# Substitutions in a minibinder against a Toprim domain-containing protein

The target is a Toprim domain-containing protein from Aneurinibacillus.

Target sequence: MIVNKVIIVEGKTDKKRLEKIIAEPVEIICTHGTLSSKKLEDIYHQAGDADIYIFVDEDSSGRKLRSQLRNEFPNAYHLYTRRSYTEIARTPYEYLAKILWDAHIEINKTVIL

Starting binder sequence: DDPMRDYVRRRARAQGVSEEDVAFFLLVYDFEKRERIREARERGVDDPEGMREVMAAFDAQFEPMLERMIARARAQ

The two are predicted to dock like this:
């Protein structure tokens, strides 16, 4: 299946949380810590012409990862949680839904409502 | 009843926003209001008058956010 949107997250927990909310075909790719040349090549292959969204935690490691991803994918969109929540894993589903909705990613409003 | 919730419904509906999105806007409003109240309590607001001021300020701040959400919903 060809998807039009790819979201890059840090870990499996982040991916699982977003999958509960998203209501359209989206490929969610976990970096699992480091960006090797192999991982970047895999991301390029999986993304194709899709829009890329970078959604990582708002801590020091997440900011470093975002900076690296911005350099590799300069046209990517960037999604942010609140600094008070810091991690996607600790962000309330209502706020995750708002972030995604604002970015024009279809959400399952029934799960949230 | 909360007049701001009624305003959200009327304003969004007048702009052609779907009932599903109206319900979502209300969910966002209720969530953000709860968060603002929690933050105020953490700062030490513990009296009814102070809390009414927090809620009134939030309603005023939410109004431009509502307009952005309406605009986004119509652009889809």
């Amino acid at each position: 299946m060809i998807v039009n949107k790819v979201i890059i997250v840090e870990g499996k927990t982040d991916k699982k949380r977003l999958e509960k909310i998203i209501a359209e075909p989206v490929e969610i790719i976990c970096t699992h810590g480091t960006l090797s040349s192999k991982k970047l090549e895999d991301i390029y292959h999986q993304a194709g012409d899709a829009d890329i969204y970078i959604f990582v935690d708002e801590d020091s490691s997440g900011r470093k990862l975002r900076s690296q991803l911005r350099n590799e994918f300069p046209n990517a969109y960037h999604l942010y949680t609140r600094r008070s929540y810091t991690e996607i894993a600790r962000t309330p589903y209502e706020y995750l839904a708002k972030i995604l909705w604002d970015a024009h990613i279809e959400i399952n409003k029934t799960v949230i409502l | 009843d909360d007049p701001m919730r009624d305003y959200v419904r009327r304003r969004a509906r007048a702009q052609g926003v779907s009932e599903e999105d109206v319900a979502f806007f209300l969910l966002v409003y209720d969530f953000e209001k709860r968060e603002r109240i929690r933050e105020a309590r953490e700062r030490g607001v513990d009296d009814p008058e102070g809390m009414r001021e927090v809620m009134a300020a939030f309603d005023a701040q939410f109004e431009p956010m509502l307009e952005r959400m309406i605009a986004r919903a119509r652009a889809q």

Every structure and binding outcome here is a computed prediction, not a measurement.

## F24A and F31A

Are the binder substitutions F24A and F31A harmful or helpful to the complex?

They are predicted to be very harmful, so the starting design remains the parent, the best design so far. Both phenylalanines sit on the binder's second helix, F24 against target A97, W101, I107 and K109, and F31 against target P92, E94 and Y95. Without these two hydrophobic rings the binder has no reliable placement, though either loss could be responsible.

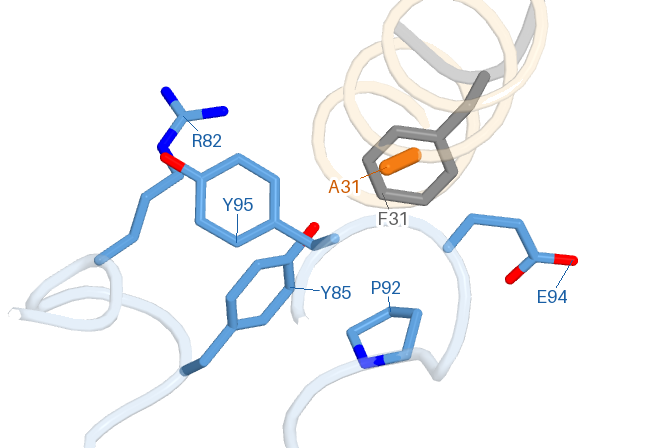
F31A near target P92, E94 and Y95, with the old side chain gray, the new one orange and target residues blue. Each close-up shows one of several predicted models, with close polar atoms joined by dashes; a bond that most other predictions lack is treated as absent in the text.

## V28I and R68Q

Do V28I and R68Q weaken or strengthen the binder's grip?

They strengthen the predicted grip, and this mutant becomes the parent. On the second helix, I28 rests against target K98 as valine did, and its extra carbon may fit the lysine's hydrocarbon stem better. Position 68, on the third helix, has no lasting target contact before or after, but an indirect contribution is possible.

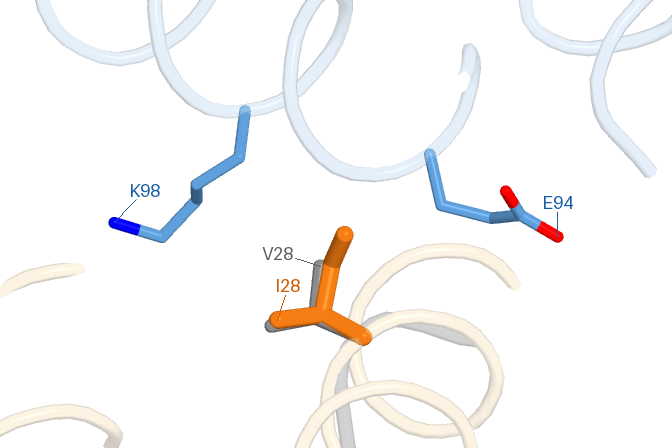
V28I beside target E94 and K98.

## L27A and Q61E

Should the L27A, Q61E mutant be considered a downgrade?

No, it is a predicted upgrade, and both substitutions carry forward. Binder L27 touches target E94, I112 and L113, while alanine keeps only I112, which binder F24 now also reaches. A smaller side chain may let the second helix settle more comfortably. Position 61, on the third helix, stays out of the interface.

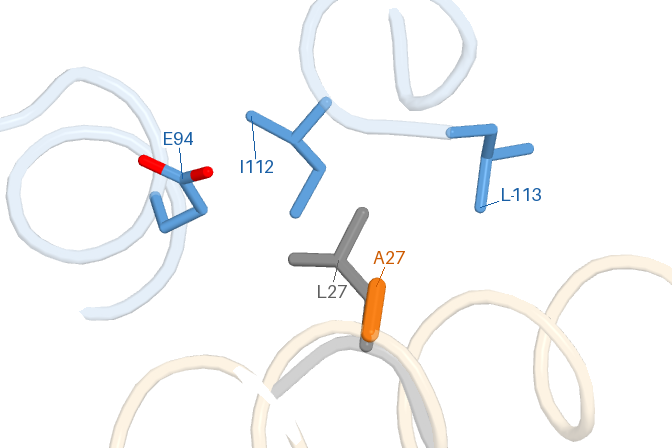
L27A beside target E94, I112 and L113.

## F31N and E35Q

Does the F31N, E35Q mutant outperform the parent?

No, it is predicted to fall far short and is set aside. The polar N31 keeps target P92 and E94 but loses Y95. One turn along, Q35 touches target Y85 without glutamate's hydrogen bond. The salt bridge from binder R34 to target E94 also disappears, so the cost could have several sources.

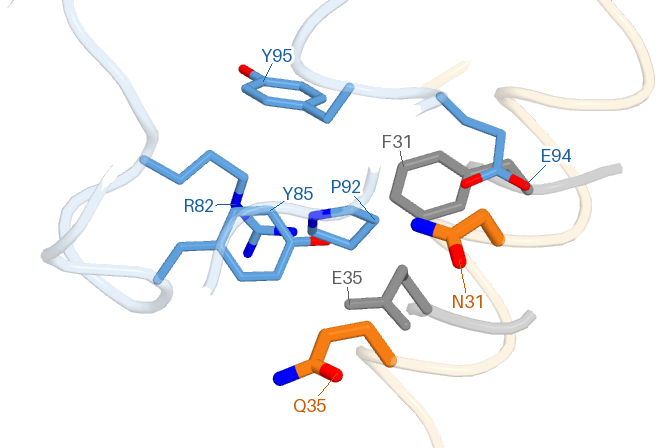
F31N and E35Q near target Y85, P92, E94 and Y95.

## E63M and E67D

Do E63M and E67D raise binding?

They don't; predicted binding is about flat, and the parent stays. Neither of these third-helix positions engages the target consistently, before or after, which fits the neutral result.

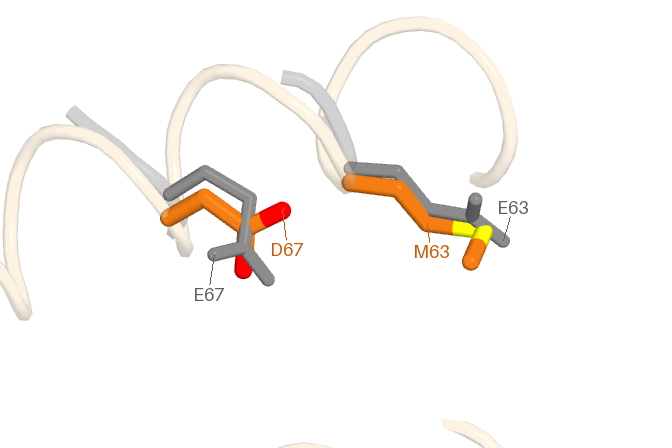
E63M and E67D, with no target residue near enough to draw.

## F25Y and E32Q

Do F25Y and E32Q improve recognition of the target?

No, predicted recognition worsens sharply, and neither is kept. Binder F25 lies against target W101, a contact that the more polar tyrosine fails to hold. Neutral Q32 gives up the salt bridge to target R82 and only grazes K98. Binder E39 pairs with that arginine instead, but other contacts slip, including binder F24 with target A97.

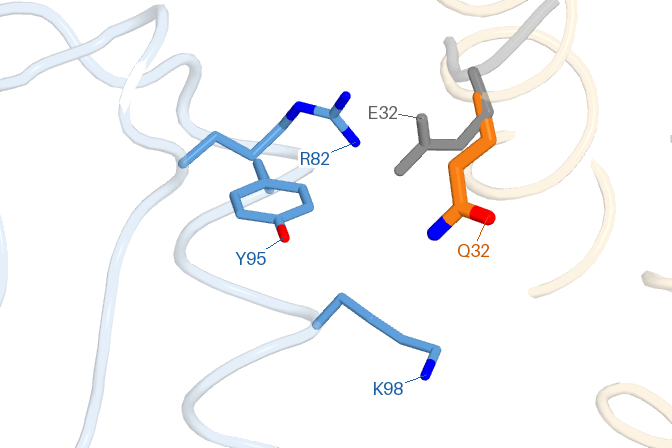
E32Q near target R82, Y95 and K98.

## E39Q and R72M

Are E39Q and R72M harmful or helpful?

Neither; the prediction is roughly neutral, and the parent is retained. On the third helix, R72 leans on target W101 and H104, hydrogen bonding to the former's backbone and to the latter. Methionine loses those bonds but touches both residues and target D102, suggesting that a long side chain's packing can suffice. Position 39 makes no regular contact either way.

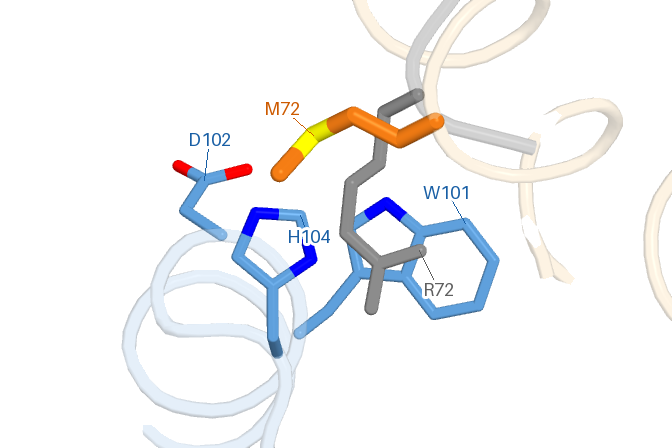
R72M beside target W101, D102 and H104.

## A23L, F24W, F31R and M69F

Do A23L, F24W, F31R and M69F loosen or tighten the grip?

They greatly loosen the modelled grip and are dropped. In the parent, A23 meets target L113, F24 and M69 share target W101, and F31 lies by target Y95. The mutant cannot be positioned with confidence. Three bulkier side chains and a new charge may disrupt the fit, but their effects cannot be separated.

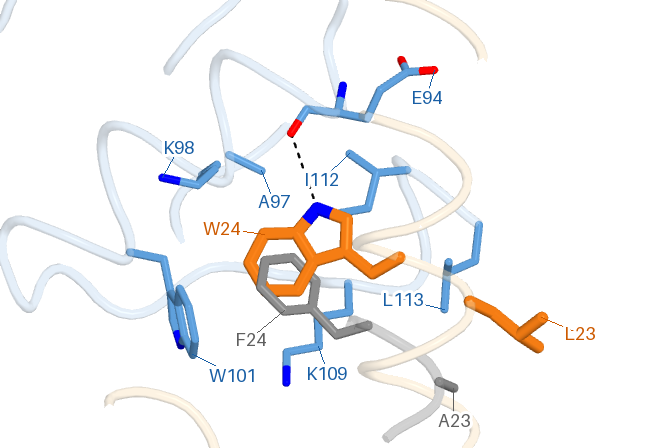
F24W and A23L near target A97, W101, K109 and L113.

## F24Q and E32M

Is the F24Q, E32M mutant a downgrade from the parent?

Yes, a large predicted downgrade, so it is discarded. Glutamine puts a polar amide where F24 meets the largely hydrophobic patch around target W101, I107 and I112. Methionine cannot reproduce E32's salt bridge to target R82. Either change could explain why no dependable bound arrangement emerges.

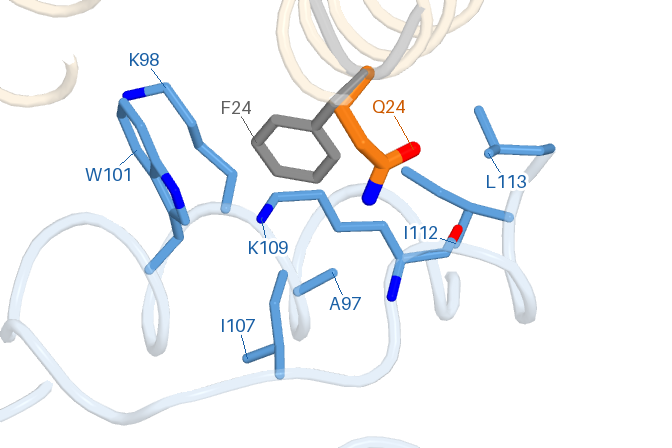
F24Q, laid onto the parent's pose, near target A97, W101, I107 and I112.

## F31M and R34K

Is it fair to say that the F31M, R34K mutant outperforms the parent?

No, its computed binding is much poorer, and the parent stands. M31 still reaches target P92, E94 and Y95, but K34 loses arginine's salt bridge to target E94, perhaps because lysine is shorter. The hydrogen bond from binder E35 to target Y85 goes too, as does binder A27's contact with target I112.

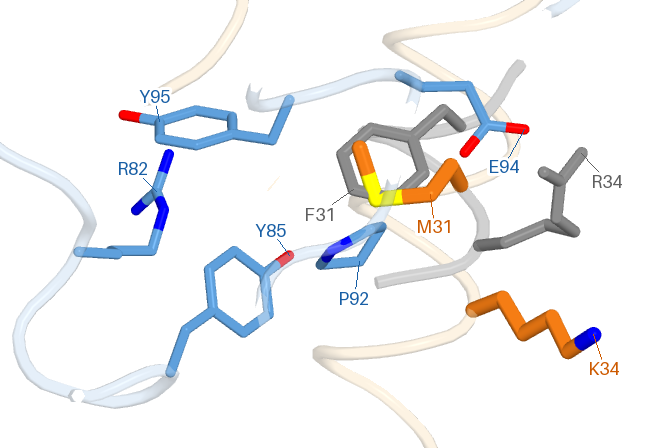
F31M and R34K near target Y85, P92, E94 and Y95.

## F24T and R34E

Does combining F24T with R34E raise binding?

It doesn't; it lowers predicted binding substantially, and neither is adopted. The short T24 merely brushes the patch around target W101 and I107 that phenylalanine covers. R34E removes the salt bridge to target E94 and introduces a like charge, so both packing and electrostatics probably suffer.

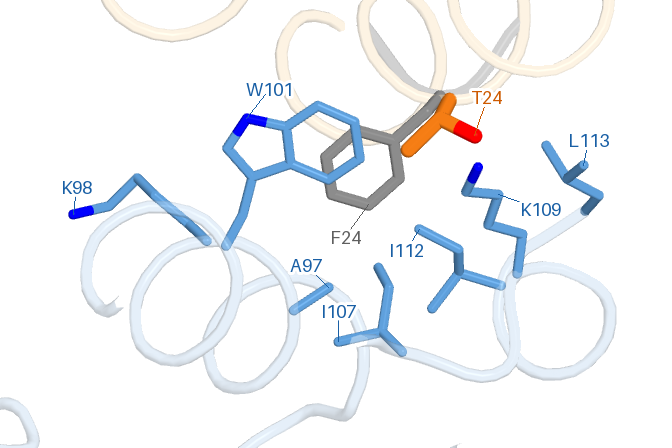
F24T near target W101, I107, K109 and I112.

## F25Y, A27F, F31N and E39N

Do F25Y, A27F, F31N and E39N confer better recognition?

No, predicted recognition is far worse, and the parent is unchanged. The first three alter contacts with target W101, I112 and the P92, E94, Y95 patch, respectively, while binder E39 has no settled partner. A large ring at position 27 may crowd the interface, but there is no trustworthy model of this complex to show it.

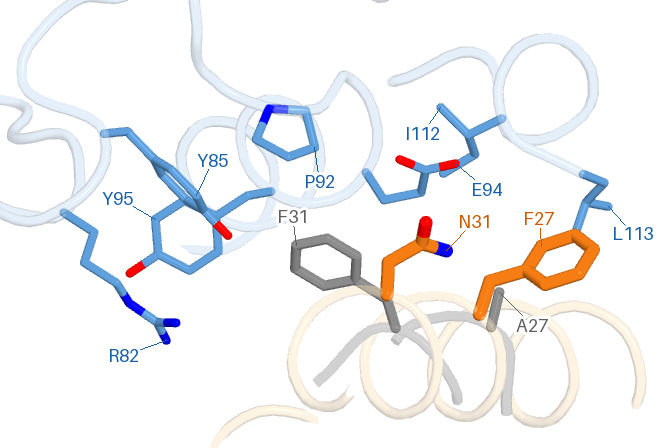
F31N and A27F near target E94, Y95, I112 and L113.

## A27L, D30N, R36H and M51F

Do A27L, D30N, R36H and M51F harm or help the complex?

They are predicted to harm it and are left behind. Restoring L27 regains target E94 and L113 alongside I112, while the other three positions remain outside the interface. Together with the earlier L27A mutant, this suggests that alanine fits better despite touching less, although neither comparison isolates it.

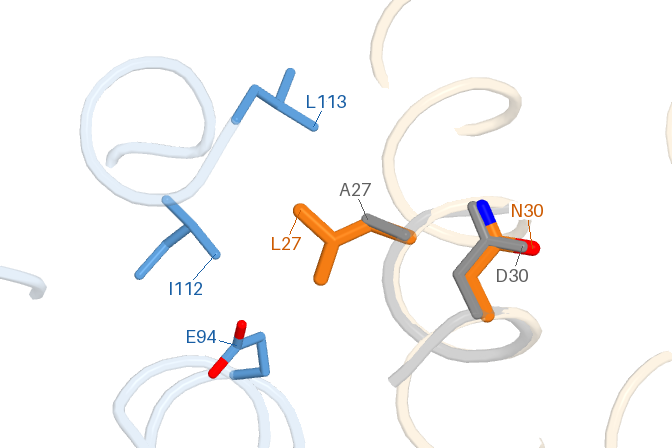
A27L and D30N near target E94, I112 and L113.

## F31L, E35Q, E39F and A73E

Do F31L, E35Q, E39F and A73E weaken or strengthen the grip?

They weaken the predicted grip severely, and none is kept. L31 retains phenylalanine's partners, and F39 adds a contact with target S84. However, Q35 loses the hydrogen bond to target Y85, and E73 sets a charge against target W101, where a nonpolar alanine is plausibly more comfortable.

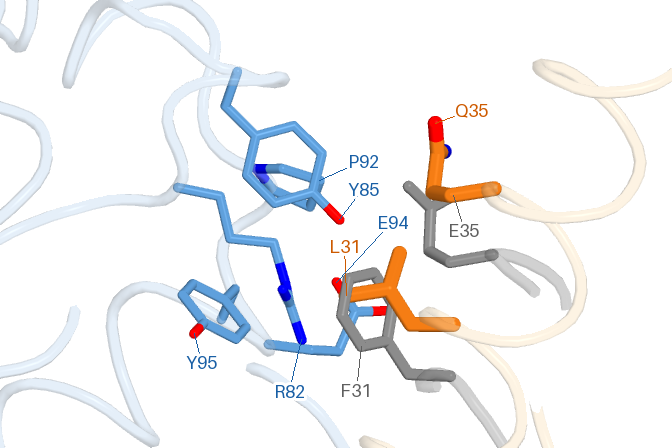
F31L and E35Q near target Y85, P92, E94 and Y95.

## A23V and F24W

Should the A23V, F24W mutant count as a downgrade?

Yes, it is a predicted downgrade, and the parent remains. V23 still meets target L113, and W24 keeps phenylalanine's partners while adding target K98. Binder A27, though, loses target I112, hinting that the extra bulk nudges the helix away.

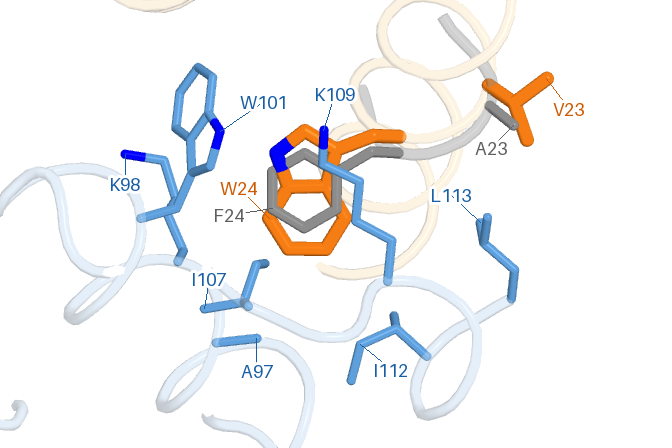
F24W and A23V near target K98, W101, I112 and L113.

## I28V and E35Q

Does the I28V, E35Q mutant bind better than the parent?

No, it is expected to bind far worse and is rejected. V28 still touches target K98, but Q35 only skims target Y85. Binder E32 now hydrogen bonds to that tyrosine and loses its salt bridge to target R82, so two modest substitutions appear to rearrange the polar contacts unfavorably.

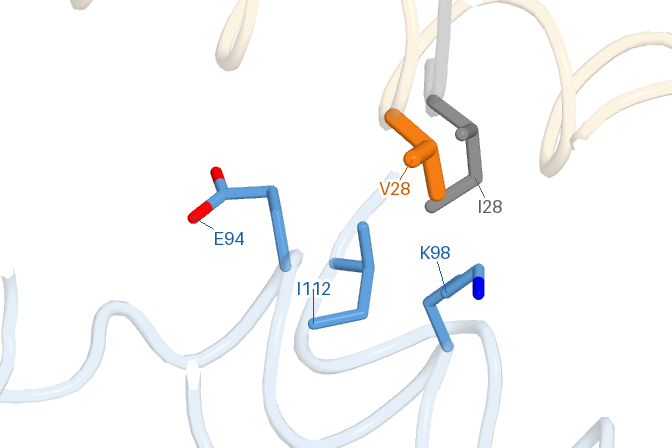
I28V near target E94, K98 and I112.

## E19A, A27H, F31H and E35Q

Do E19A, A27H, F31H and E35Q raise binding?

They don't; predicted binding drops steeply, and the parent holds. H27 gains hydrogen bonds to target E94 and the backbone of target I112, but H31 loses target Y95, Q35 no longer hydrogen bonds to target Y85, and binder R34 loses its salt bridge. The new bonds apparently cannot compensate. Position 19 stays uninvolved.

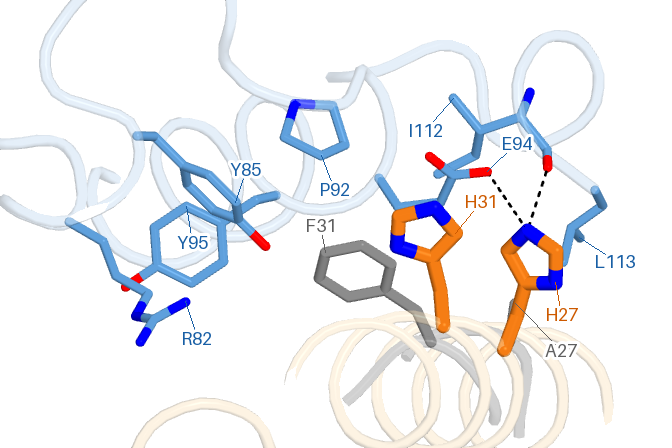
F31H and A27H near target P92, E94, Y95 and I112.

## M4F, F31A, E39D and D59K

Do M4F, F31A, E39D and D59K improve recognition?

Yes, predicted recognition improves, and all four enter the parent. A31 touches only target E94, and the other three have no persistent contact. Binder I28 now reaches target E94, while binder E32 nestles against target R82 and takes over the hydrogen bond to target Y85 from binder E35, keeping its salt bridge. Removing the ring may let these neighbors approach, though no substitution is isolated. The result also points to F24A as the likelier problem in the first mutant.

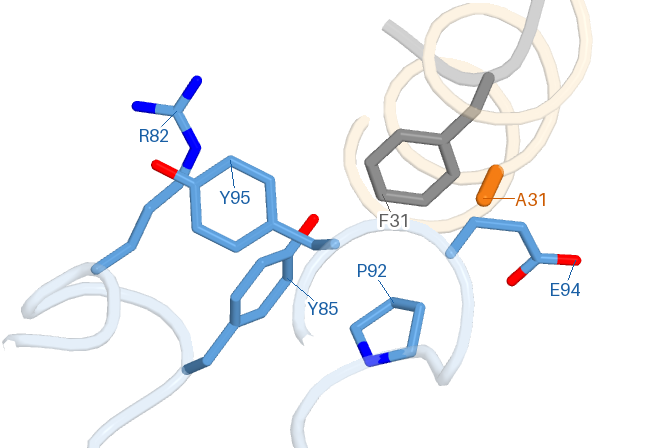
F31A near target R82, Y85, E94 and Y95.

## A27I, E32V, M69R and R72V

Are A27I, E32V, M69R and R72V harmful or helpful?

They are very harmful in the prediction and are not retained. No convincing complex forms, so any explanation rests on the parent. Valine cannot supply E32's bonds to target R82 and Y85, and M69R brings a positive charge toward target K98. R72V shortens the reach to target W101 and H104, while A27I adds bulk near target I112.

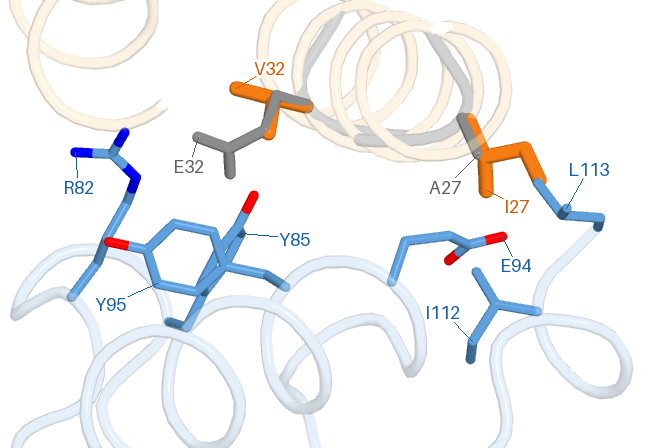
E32V and A27I, laid onto the parent's pose, near target R82, Y85, E94 and I112.

## The final design

The best design carries M4F, L27A, V28I, F31A, E39D, D59K, Q61E and R68Q. Its interface is modelled with confidence, and it is predicted to bind far better than the start.

Final binder sequence: DDPFRDYVRRRARAQGVSEEDVAFFLAIYDAEKRERIRDARERGVDDPEGMREVMAAFKAEFEPMLEQMIARARAQ

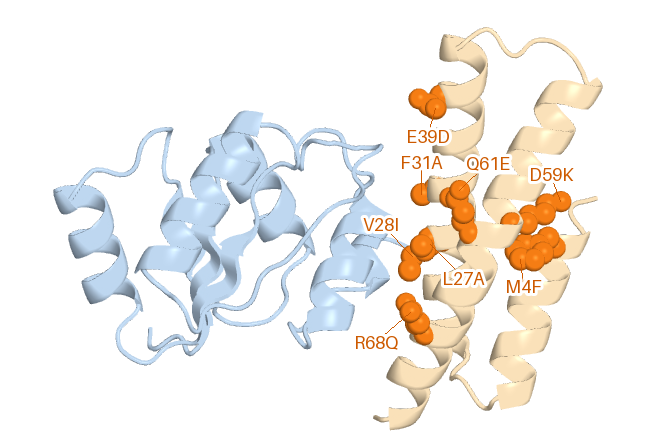
The final complex, with the target pale blue, the binder pale orange and side chains that differ from the start as orange spheres.

What does this target want from a binder?

The predictions favor hydrophobic cover around target W101, supplied by binder F24 and F25 on the second helix and M69 and A73 on the third. Phenylalanine looks best at position 24, since every mutant with a smaller, more polar or larger residue there fares worse, albeit always alongside other substitutions. Position 72 appears to accept either arginine or methionine.

Along the second helix, the favored combination is alanine at 27, isoleucine at 28 against target E94 and K98, and alanine at 31, where a ring proves dispensable. Acidic residues flank this stretch: binder E20 and D21 pair with target K109, though neither is varied, and binder E32 engages target R82 and Y85. Binder E35 seems worth keeping even without its hydrogen bond, as every E35Q mutant does far worse. So do both mutants that replace binder R34, although its salt bridge is absent from the final interface.

The predictions argue against added bulk at binder positions 23, 24 and 27, neutral residues at 32 and 35, and new charges at 69 and 73. They appear to reward a good fit of the whole helix more than extra contacts from any one side chain.